A lysine on one strand of the target, a DUF1659 domain-containing protein from Bacillota, reached between the two chains of an antibody Fv and met two glutamates and a tyrosine. Nearby, a target helix offered a hydrophobic surface.

Target sequence: MKTVEKVKLKVSFTINDGEKNVNKSKTYSSINSSASDENLKKAGDAVLTLIEGNNKNVYRIEEAILD

Starting design: VH: QVQLVQSGAEVKKPGASVKLSCKASGFIFEMFEYSWVRQAPGQGLEWMGEILPLAGIKNYAQKFQGRVTITADTSTSTAYMELSSLRSEDTAVYYCARIDIVRRRRRRVYALFTFESWGQGTLVTVSS VL: DIQMTQSPSSLSASVGDKVTITCHASQGTTNTLAWYQQKPGKAPKPLIYADDNLQSGVPSRFSGGGSGADYTLTISSLQPEDFATYYCQQEDDDTYTFGQGTKVEIK

The predicted pose of the binder on its target:
Amino acid sequence: MKTVEKVKLKVSFTINDGEKNVNKSKTYSSINSSASDENLKKAGDAVLTLIEGNNKNVYRIEEAILD
Amino acid sequence: QVQLVQSGAEVKKPGASVKLSCKASGFIFEMFEYSWVRQAPGQGLEWMGEILPLAGIKNYAQKFQGRVTITADTSTSTAYMELSSLRSEDTAVYYCARIDIVRRRRRRVYALFTFESWGQGTLVTVSS
Amino acid sequence: DIQMTQSPSSLSASVGDKVTITCHASQGTTNTLAWYQQKPGKAPKPLIYADDNLQSGVPSRFSGGGSGADYTLTISSLQPEDFATYYCQQEDDDTYTFGQGTKVEIK
């Protein structure tokens, strides 16, 4: 059993900077630790709609105490 | 035209709260991120936090966590910042700014994460 | 968090001088280094984005350079309207950090 203490939302994407593909990410750290994966995915997808890029992914980053 | 118009100057006592507004026009409000950045007299720029209205998600600088609340109202195209438990060192000009995450120019996409448009600033004075 | 250290904190220069301002990041690059110009009583104005790209309408005498942890803003021939304070800035995954500023004054 685990107790989740911190949750972050991370989005990643790939852009062309004029010469090659470059991987970038953005992280949001002010996330309620009780946030569901479904709601985080929706939020991450909303961020990614603002981005003209490829290889778009949404991550949940979690720090938890193992009981 | 792209504009961010902020609420007027405020004078507050220590321990009070202040809520500032930043009204956007000339673009689709919810399609951008907004930050609040402050500048104490004679000092540099200090990032306080951000909001993406489209997703309702936020980041706060660690220094302000627990005292700052950033919100947005898409129906009025307005971002807000509230700072509580004011102290004399909170005396500053407070700016709102629009963040561009990426920009397409010709065949290239640039990662920006820059403050492209700024409000005029709001002076908040905290004194006894 | 990345700390951004600018050098020098201030400088005096004459019209026509070449001016170079440096910005050191405490951790590696994000390729999002930006430069801003601020005049007294005014909001900052963006000059450079993504390390070395000029914002639209910025004169070609301004240029950005550097990589990794060390970046420069260069003004090739200083003009009267360039006397201002300059800030570097970058995004560190979930925060935005500014340098402390460099004041460029008339000699």

All structures and outcomes here were computed, and none was confirmed by experiment. Numbering is sequential along each chain and follows no antibody scheme.

That lysine, target Lys26, was held by heavy-chain Glu50 and light-chain Glu91 and Tyr96. CDR-H2 covered target Tyr28 and the helix from Ala43 to Leu50, CDR-H3 reached target Ile15, Ile51 and Glu52, and CDR-L3 paired with the strand at target Thr27.

## Candidate 1

Changing light-chain Asn31 to Ser and Asp93 to Ser lowered predicted affinity. Asn31 had only grazed target Lys24, but Asp93 had hydrogen-bonded to target Thr27. Ser93 bonded to target Ser25 and Lys26 instead, and light-chain Glu91 lost its salt bridge to Lys26. This rearrangement may explain the drop. The start remained the working design.

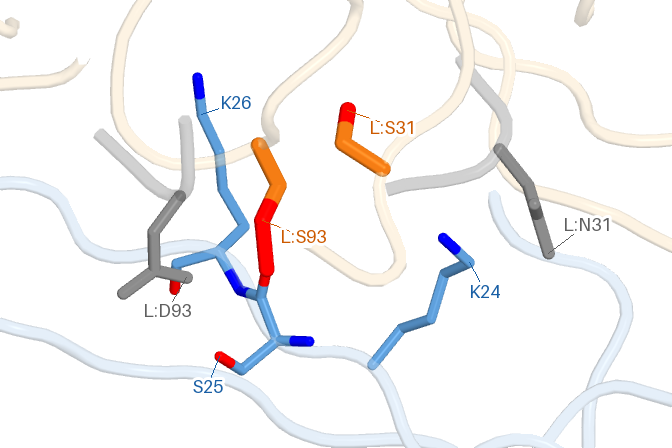
Light-chain Asp93 to Ser and Asn31 to Ser (old side chains gray, new orange) near target Lys24, Ser25 and Lys26 (blue), with the old binder overlaid on the new pose. Only one of the repeated predictions is pictured each time, with dashes for its possible hydrogen bonds; the text counts only contacts that most of the models share.

## Candidate 2

In the predictions, heavy-chain Val102 to Gln with Phe113 to Trp appeared to boost binding. Gln102 kept valine's contact with target Ile51 and added a hydrogen bond to the Glu52 backbone. Trp113 stayed against target Lys26, while its larger ring also reached Phe13 and Ile51. Either gain could have helped, and both changes were carried forward.

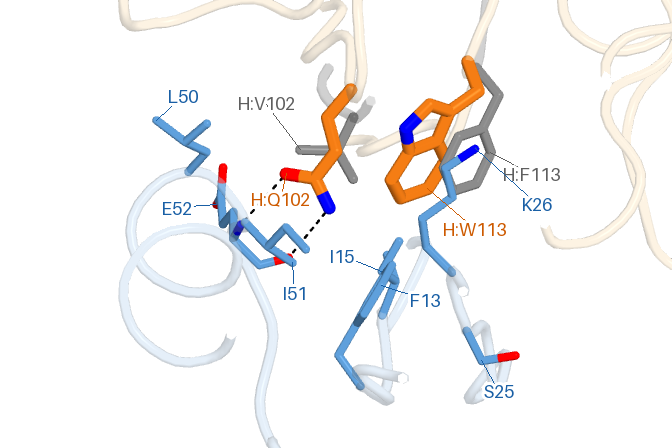
Heavy-chain Val102 to Gln and Phe113 to Trp near target Phe13, Lys26, Ile51 and Glu52.

## Candidate 3

With heavy-chain Lys58 to Leu and light-chain Thr30 to Val, Asp93 to Gln and Asp94 to Pro, the modelled interaction was strongly disfavoured. The aspartates' hydrogen bonds to target Thr27 and Ser29 vanished, as did Thr30's to target Lys24. Position 58 remained peripheral. Proline restricts the backbone and may have kept CDR-L3 from fitting the strand.

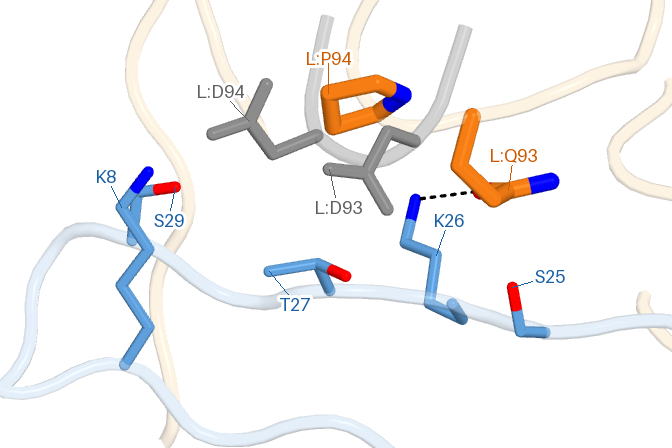
Light-chain Asp93 to Gln and Asp94 to Pro beside target Lys26, Thr27 and Ser29.

## Candidate 4

Here heavy-chain Leu54 to Gly and Gln102 to Leu sharply lowered predicted binding. Glycine had no side chain to cover target Ala46 and Leu50. Leu102 still touched target Ile51 but could not replace the amide's bond to the Glu52 backbone. Both losses plausibly mattered.

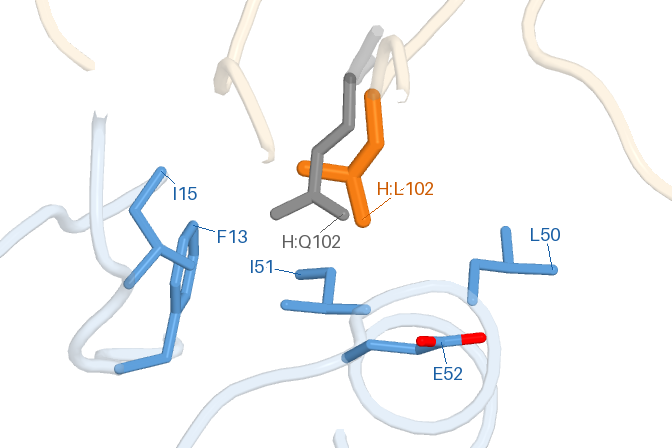
Heavy-chain Gln102 to Leu near target Leu50, Ile51 and Glu52.

## Candidate 5

Placed in the working design, heavy-chain Ala55 to Gln and light-chain Asn31 to Gln, Asp93 to Ala and Asp94 to Gly left predicted binding about where it was. Gln55 added target Ala46 to its Ala43 contact, and Gln31 stayed marginal. Positions 93 and 94 lost their strand hydrogen bonds, so these were apparently dispensable here, perhaps offset by the added packing and a new salt bridge from heavy-chain Glu33 to target Lys26. Nothing was kept.

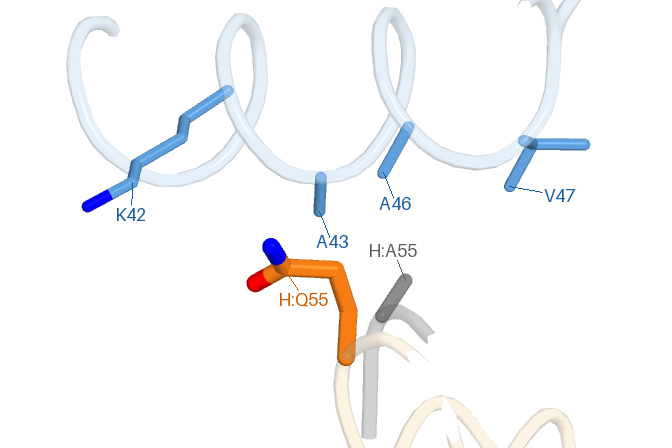
Heavy-chain Ala55 to Gln beside target Ala43, Ala46 and Val47.

## Candidate 6

Heavy-chain Gln102 to Trp and Trp113 to Tyr, with light-chain Thr30 to Asp and Tyr96 to Arg, greatly reduced predicted affinity. The complex could not be modelled reliably, so contacts cannot explain the result. One possibility is repulsion, since arginine replaced a hydrogen-bond partner of the positively charged target Lys26.

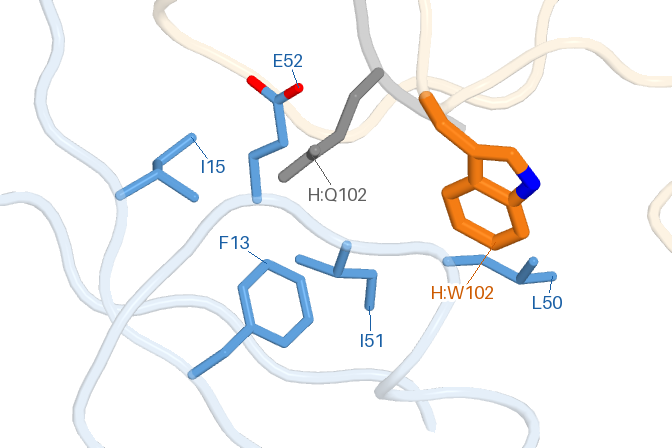
Heavy-chain Gln102 to Trp with target Leu50, Ile51 and Glu52, in an uncertain pose.

## Candidate 7

Heavy-chain Glu33 to His and Val109 to Tyr appeared roughly neutral in the predictions. His33 preserved the hydrogen bond to target Tyr28 but not the packing, and Tyr109 exchanged target Ile15 for Glu52. Heavy-chain Arg104 lost its salt bridge to that glutamate without evident net cost. Neither change was adopted.

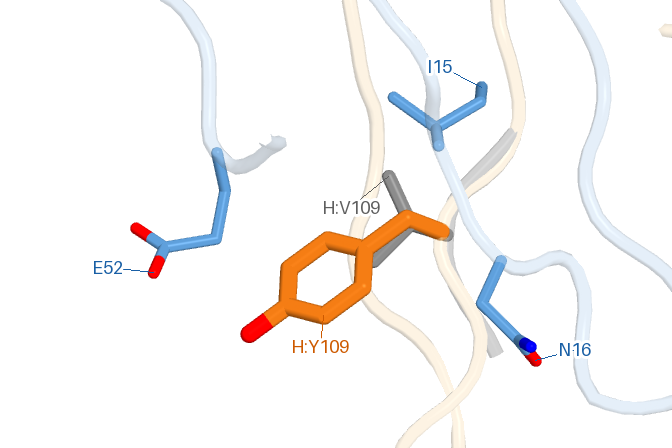
Heavy-chain Val109 to Tyr near target Ile15, Asn16 and Glu52.

## Candidate 8

With heavy-chain Asn59 to Met and Gln102 to His, binding was predicted to be disfavoured. Asn59 had bonded to the backbone of target Thr27 and Ser29, whereas methionine merely lay against Lys26 and Tyr28. His102 made no lasting contact. Removing two amides that bonded to target backbone probably outweighed the new packing.

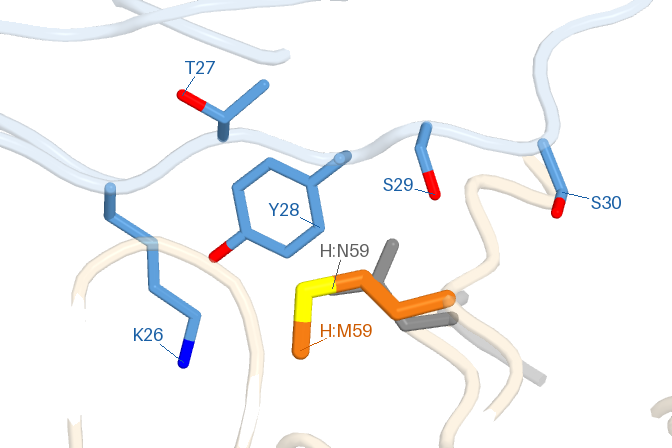
Heavy-chain Asn59 to Met along target Lys26 to Ser30.

## Candidate 9

Here heavy-chain Met31 to Arg and light-chain Asp93 to Glu raised predicted binding. Arg31 rested on target Leu50 as methionine had, presumably through its aliphatic stem. Glu93 retained the backbone-mediated bonds to target Lys26 and Thr27. Heavy-chain Tyr60 gained contact with target Ser30, but had also done so in discarded candidates, so the contacts left the improvement unexplained. Both changes entered the working design.

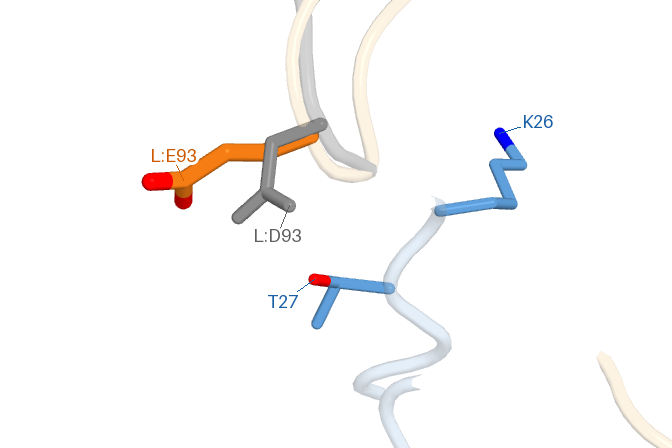
Light-chain Asp93 to Glu beside target Lys26 and Thr27.

## Candidate 10

Introducing heavy-chain Ala111 to Glu and light-chain Glu91 to Ile left computed binding essentially unchanged. Glu111 added a salt bridge to target Lys24. Ile91 still touched target Lys26 but could not pair with its charge, and light-chain Tyr96 lost its bond there. Gains and losses may have cancelled, and the pair was set aside.

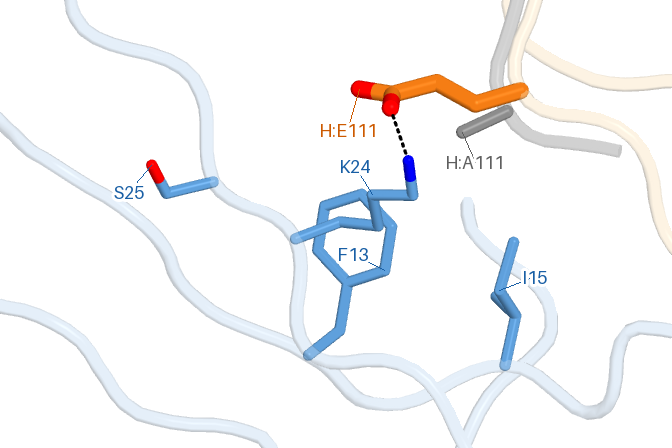
Heavy-chain Ala111 to Glu near target Phe13, Ile15 and Lys24.

## Candidate 11

Changing heavy-chain Gln102 to Tyr and light-chain Asp94 to Gln lowered predicted affinity. Tyr102 spread over target Leu50, Ile51 and Glu52 but gave up the backbone hydrogen bond. Gln94 kept target Thr27 and lost Ser29. Broader packing seemingly did not repay the missing polar contacts.

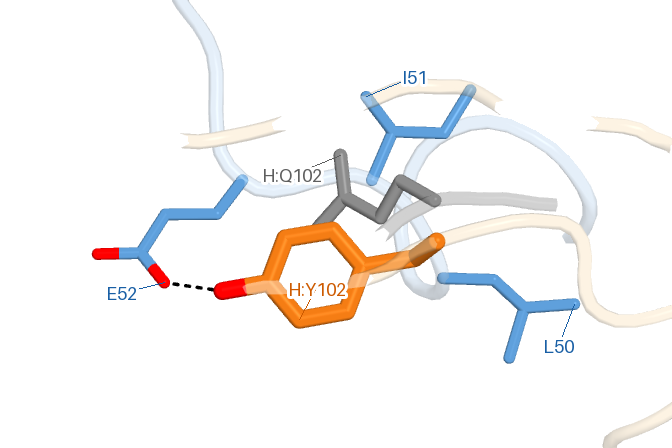
Heavy-chain Gln102 to Tyr against target Leu50, Ile51 and Glu52.

## Candidate 12

As modelled, heavy-chain Gln102 to Glu with Trp113 to Gln appeared to compromise binding severely. Glutamate resembles glutamine in shape but lacks its hydrogen-bond donor, and target Glu52 may have repelled it; it only brushed target Leu50. Gln113 lost the ring's contacts with target Phe13 and Lys26.

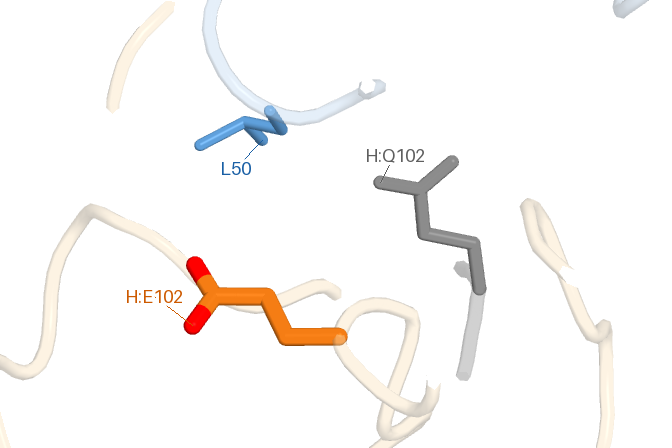
Heavy-chain Gln102 to Glu near target Leu50, with the old binder overlaid on the new pose.

## Candidate 13

With heavy-chain Ala111 to Asp and light-chain Tyr96 to Arg, the predicted interaction was strongly disfavoured. Asp111 formed a salt bridge with target Lys24, as glutamate had in a neutral candidate. Suspicion therefore fell on Arg96, which replaced a hydrogen bond to target Lys26 with a nearby positive charge. Heavy-chain Gln102 also lost its bond to target Glu52.

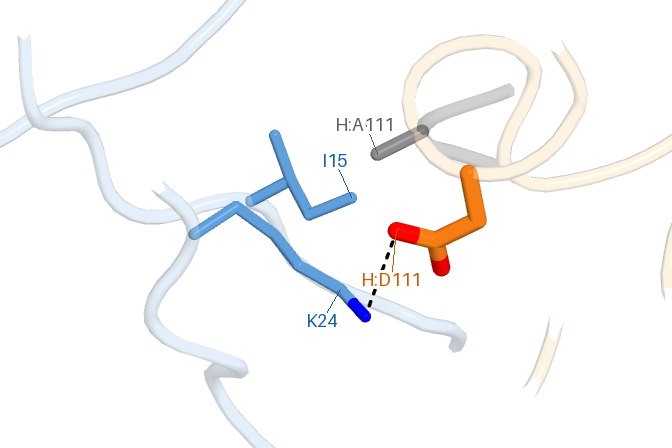
Heavy-chain Ala111 to Asp near target Ile15 and Lys24.

## Candidate 14

Here heavy-chain Lys58 to Ile and Asn59 to Phe greatly lowered computed binding. Position 58 lost a backbone bond to target Ser30. Phe59 touched that serine but could not reproduce asparagine's bonds to target Thr27 and Ser29. Heavy-chain Glu50 also lost its salt bridge to target Lys26, suggesting that the ring disturbed the fit of CDR-H2.

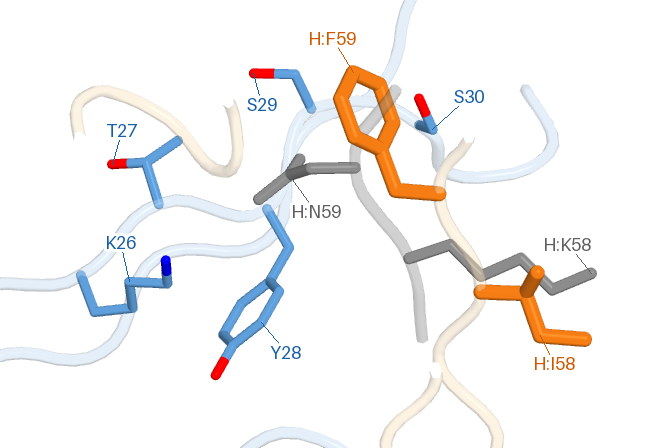
Heavy-chain Asn59 to Phe and Lys58 to Ile along target Lys26 to Ser30.

## Candidate 15

Heavy-chain Arg31 to Ile, Val109 to Ala and Tyr110 to Asn, together with light-chain Glu91 to Ser, shifted predicted binding far downward. Ile31 scarcely reached target Leu50, Ala109 let go of target Ile15 and Asn16, and Ser91 lost target Lys26. Asn110 gained a bond to the target Glu52 backbone, but heavy-chain Gln102 lost its own. The shorter side chains probably surrendered too much contact.

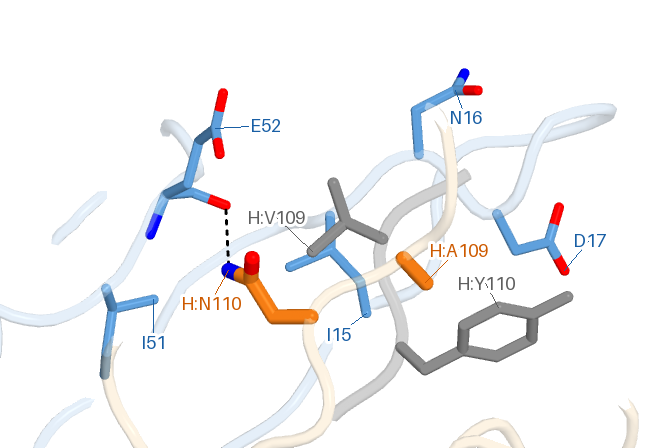
Heavy-chain Val109 to Ala and Tyr110 to Asn near target Ile15, Asn16 and Glu52.

## Candidate 16

Changing heavy-chain Leu52 to Tyr and light-chain Glu93 to Ser cut predicted affinity sharply. Tyr52 kept target Val47 and Leu50 and bonded to the Ala46 backbone, but heavy-chain Arg31 and Leu54 came off Leu50. Ser93 lost the bonds to target Lys26 and Thr27. Either accommodating the tyrosine hydroxyl or loosening CDR-L3 could have been responsible.

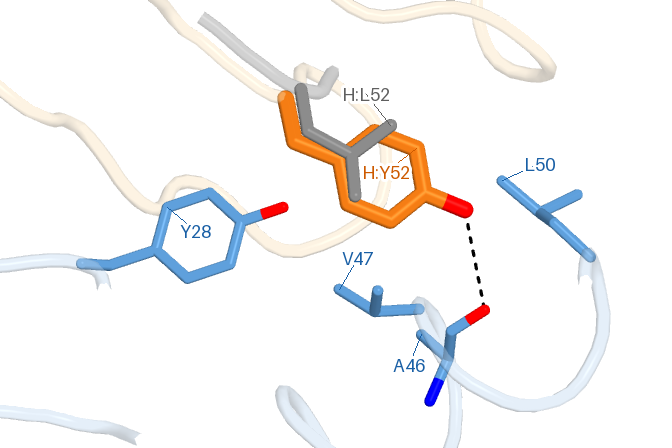
Heavy-chain Leu52 to Tyr among target Tyr28, Ala46, Val47 and Leu50.

## Candidate 17

In the predictions, heavy-chain Leu52 to Phe, Ile57 to Leu and Val109 to Tyr, with light-chain Asp51 to Ala, appeared to boost binding. Phe52 added target Ala46 to Val47 and Leu50, and Leu57 added target Ala43 to Leu9 and Tyr28. Tyr109 spanned target Ile15 and Glu52 but lost the backbone bond to Asn16. Light-chain position 51 made no stable contact before or after. Fuller hydrophobic coverage of the helix is a plausible cause, though no change was isolated. All four were kept.

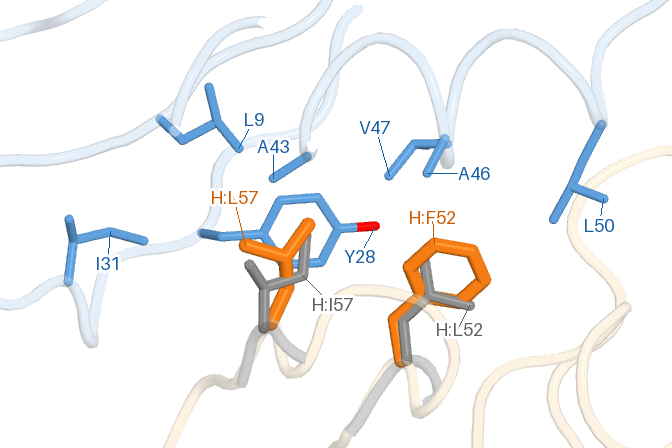
Heavy-chain Ile57 to Leu and Leu52 to Phe near target Leu9, Tyr28, Ala43, Ala46, Val47 and Leu50.

## The final design and its target

Candidate 17 was the best design overall, with predicted binding far better than at the start. It also carried the changes from candidates 2 and 9.

Final design: VH: QVQLVQSGAEVKKPGASVKLSCKASGFIFERFEYSWVRQAPGQGLEWMGEIFPLAGLKNYAQKFQGRVTITADTSTSTAYMELSSLRSEDTAVYYCARIDIQRRRRRRYYALWTFESWGQGTLVTVSS VL: DIQMTQSPSSLSASVGDKVTITCHASQGTTNTLAWYQQKPGKAPKPLIYAADNLQSGVPSRFSGGGSGADYTLTISSLQPEDFATYYCQQEDEDTYTFGQGTKVEIK

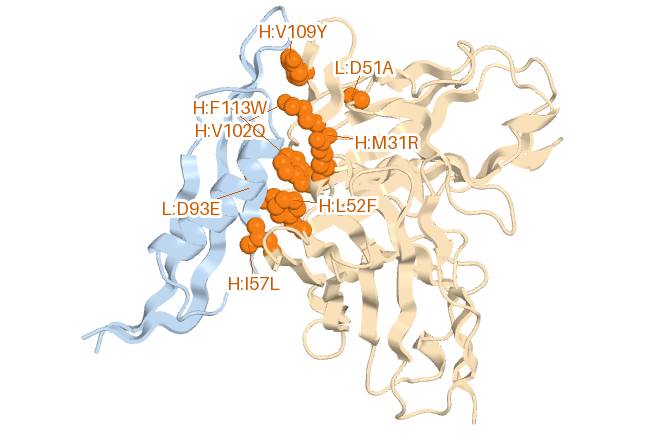
The final complex, with the target pale blue, the binder pale orange and side chains differing from the start as orange spheres.

The predictions favoured hydrophobic side chains over the target helix, as supplied by heavy-chain Phe52, Leu54 and Leu57, and a large aromatic ring at heavy-chain 113 against target Phe13 and Lys26. They favoured amides at heavy-chain 59 and 102, where target backbone was available for hydrogen bonding. Around target Lys26 they preferred acidic or hydrogen-bonding partners: heavy-chain Glu50 and light-chain Glu91 and Tyr96. Light-chain Glu93 and Asp94 suited the strand, although one combination tolerated small residues there.

The predictions argued against arginine at light-chain 96, serine at light-chain 93, replacing either amide, and stripping the packing side chains from heavy-chain 54 or 113. Because every candidate combined changes, these preferences remain inferences about individual positions.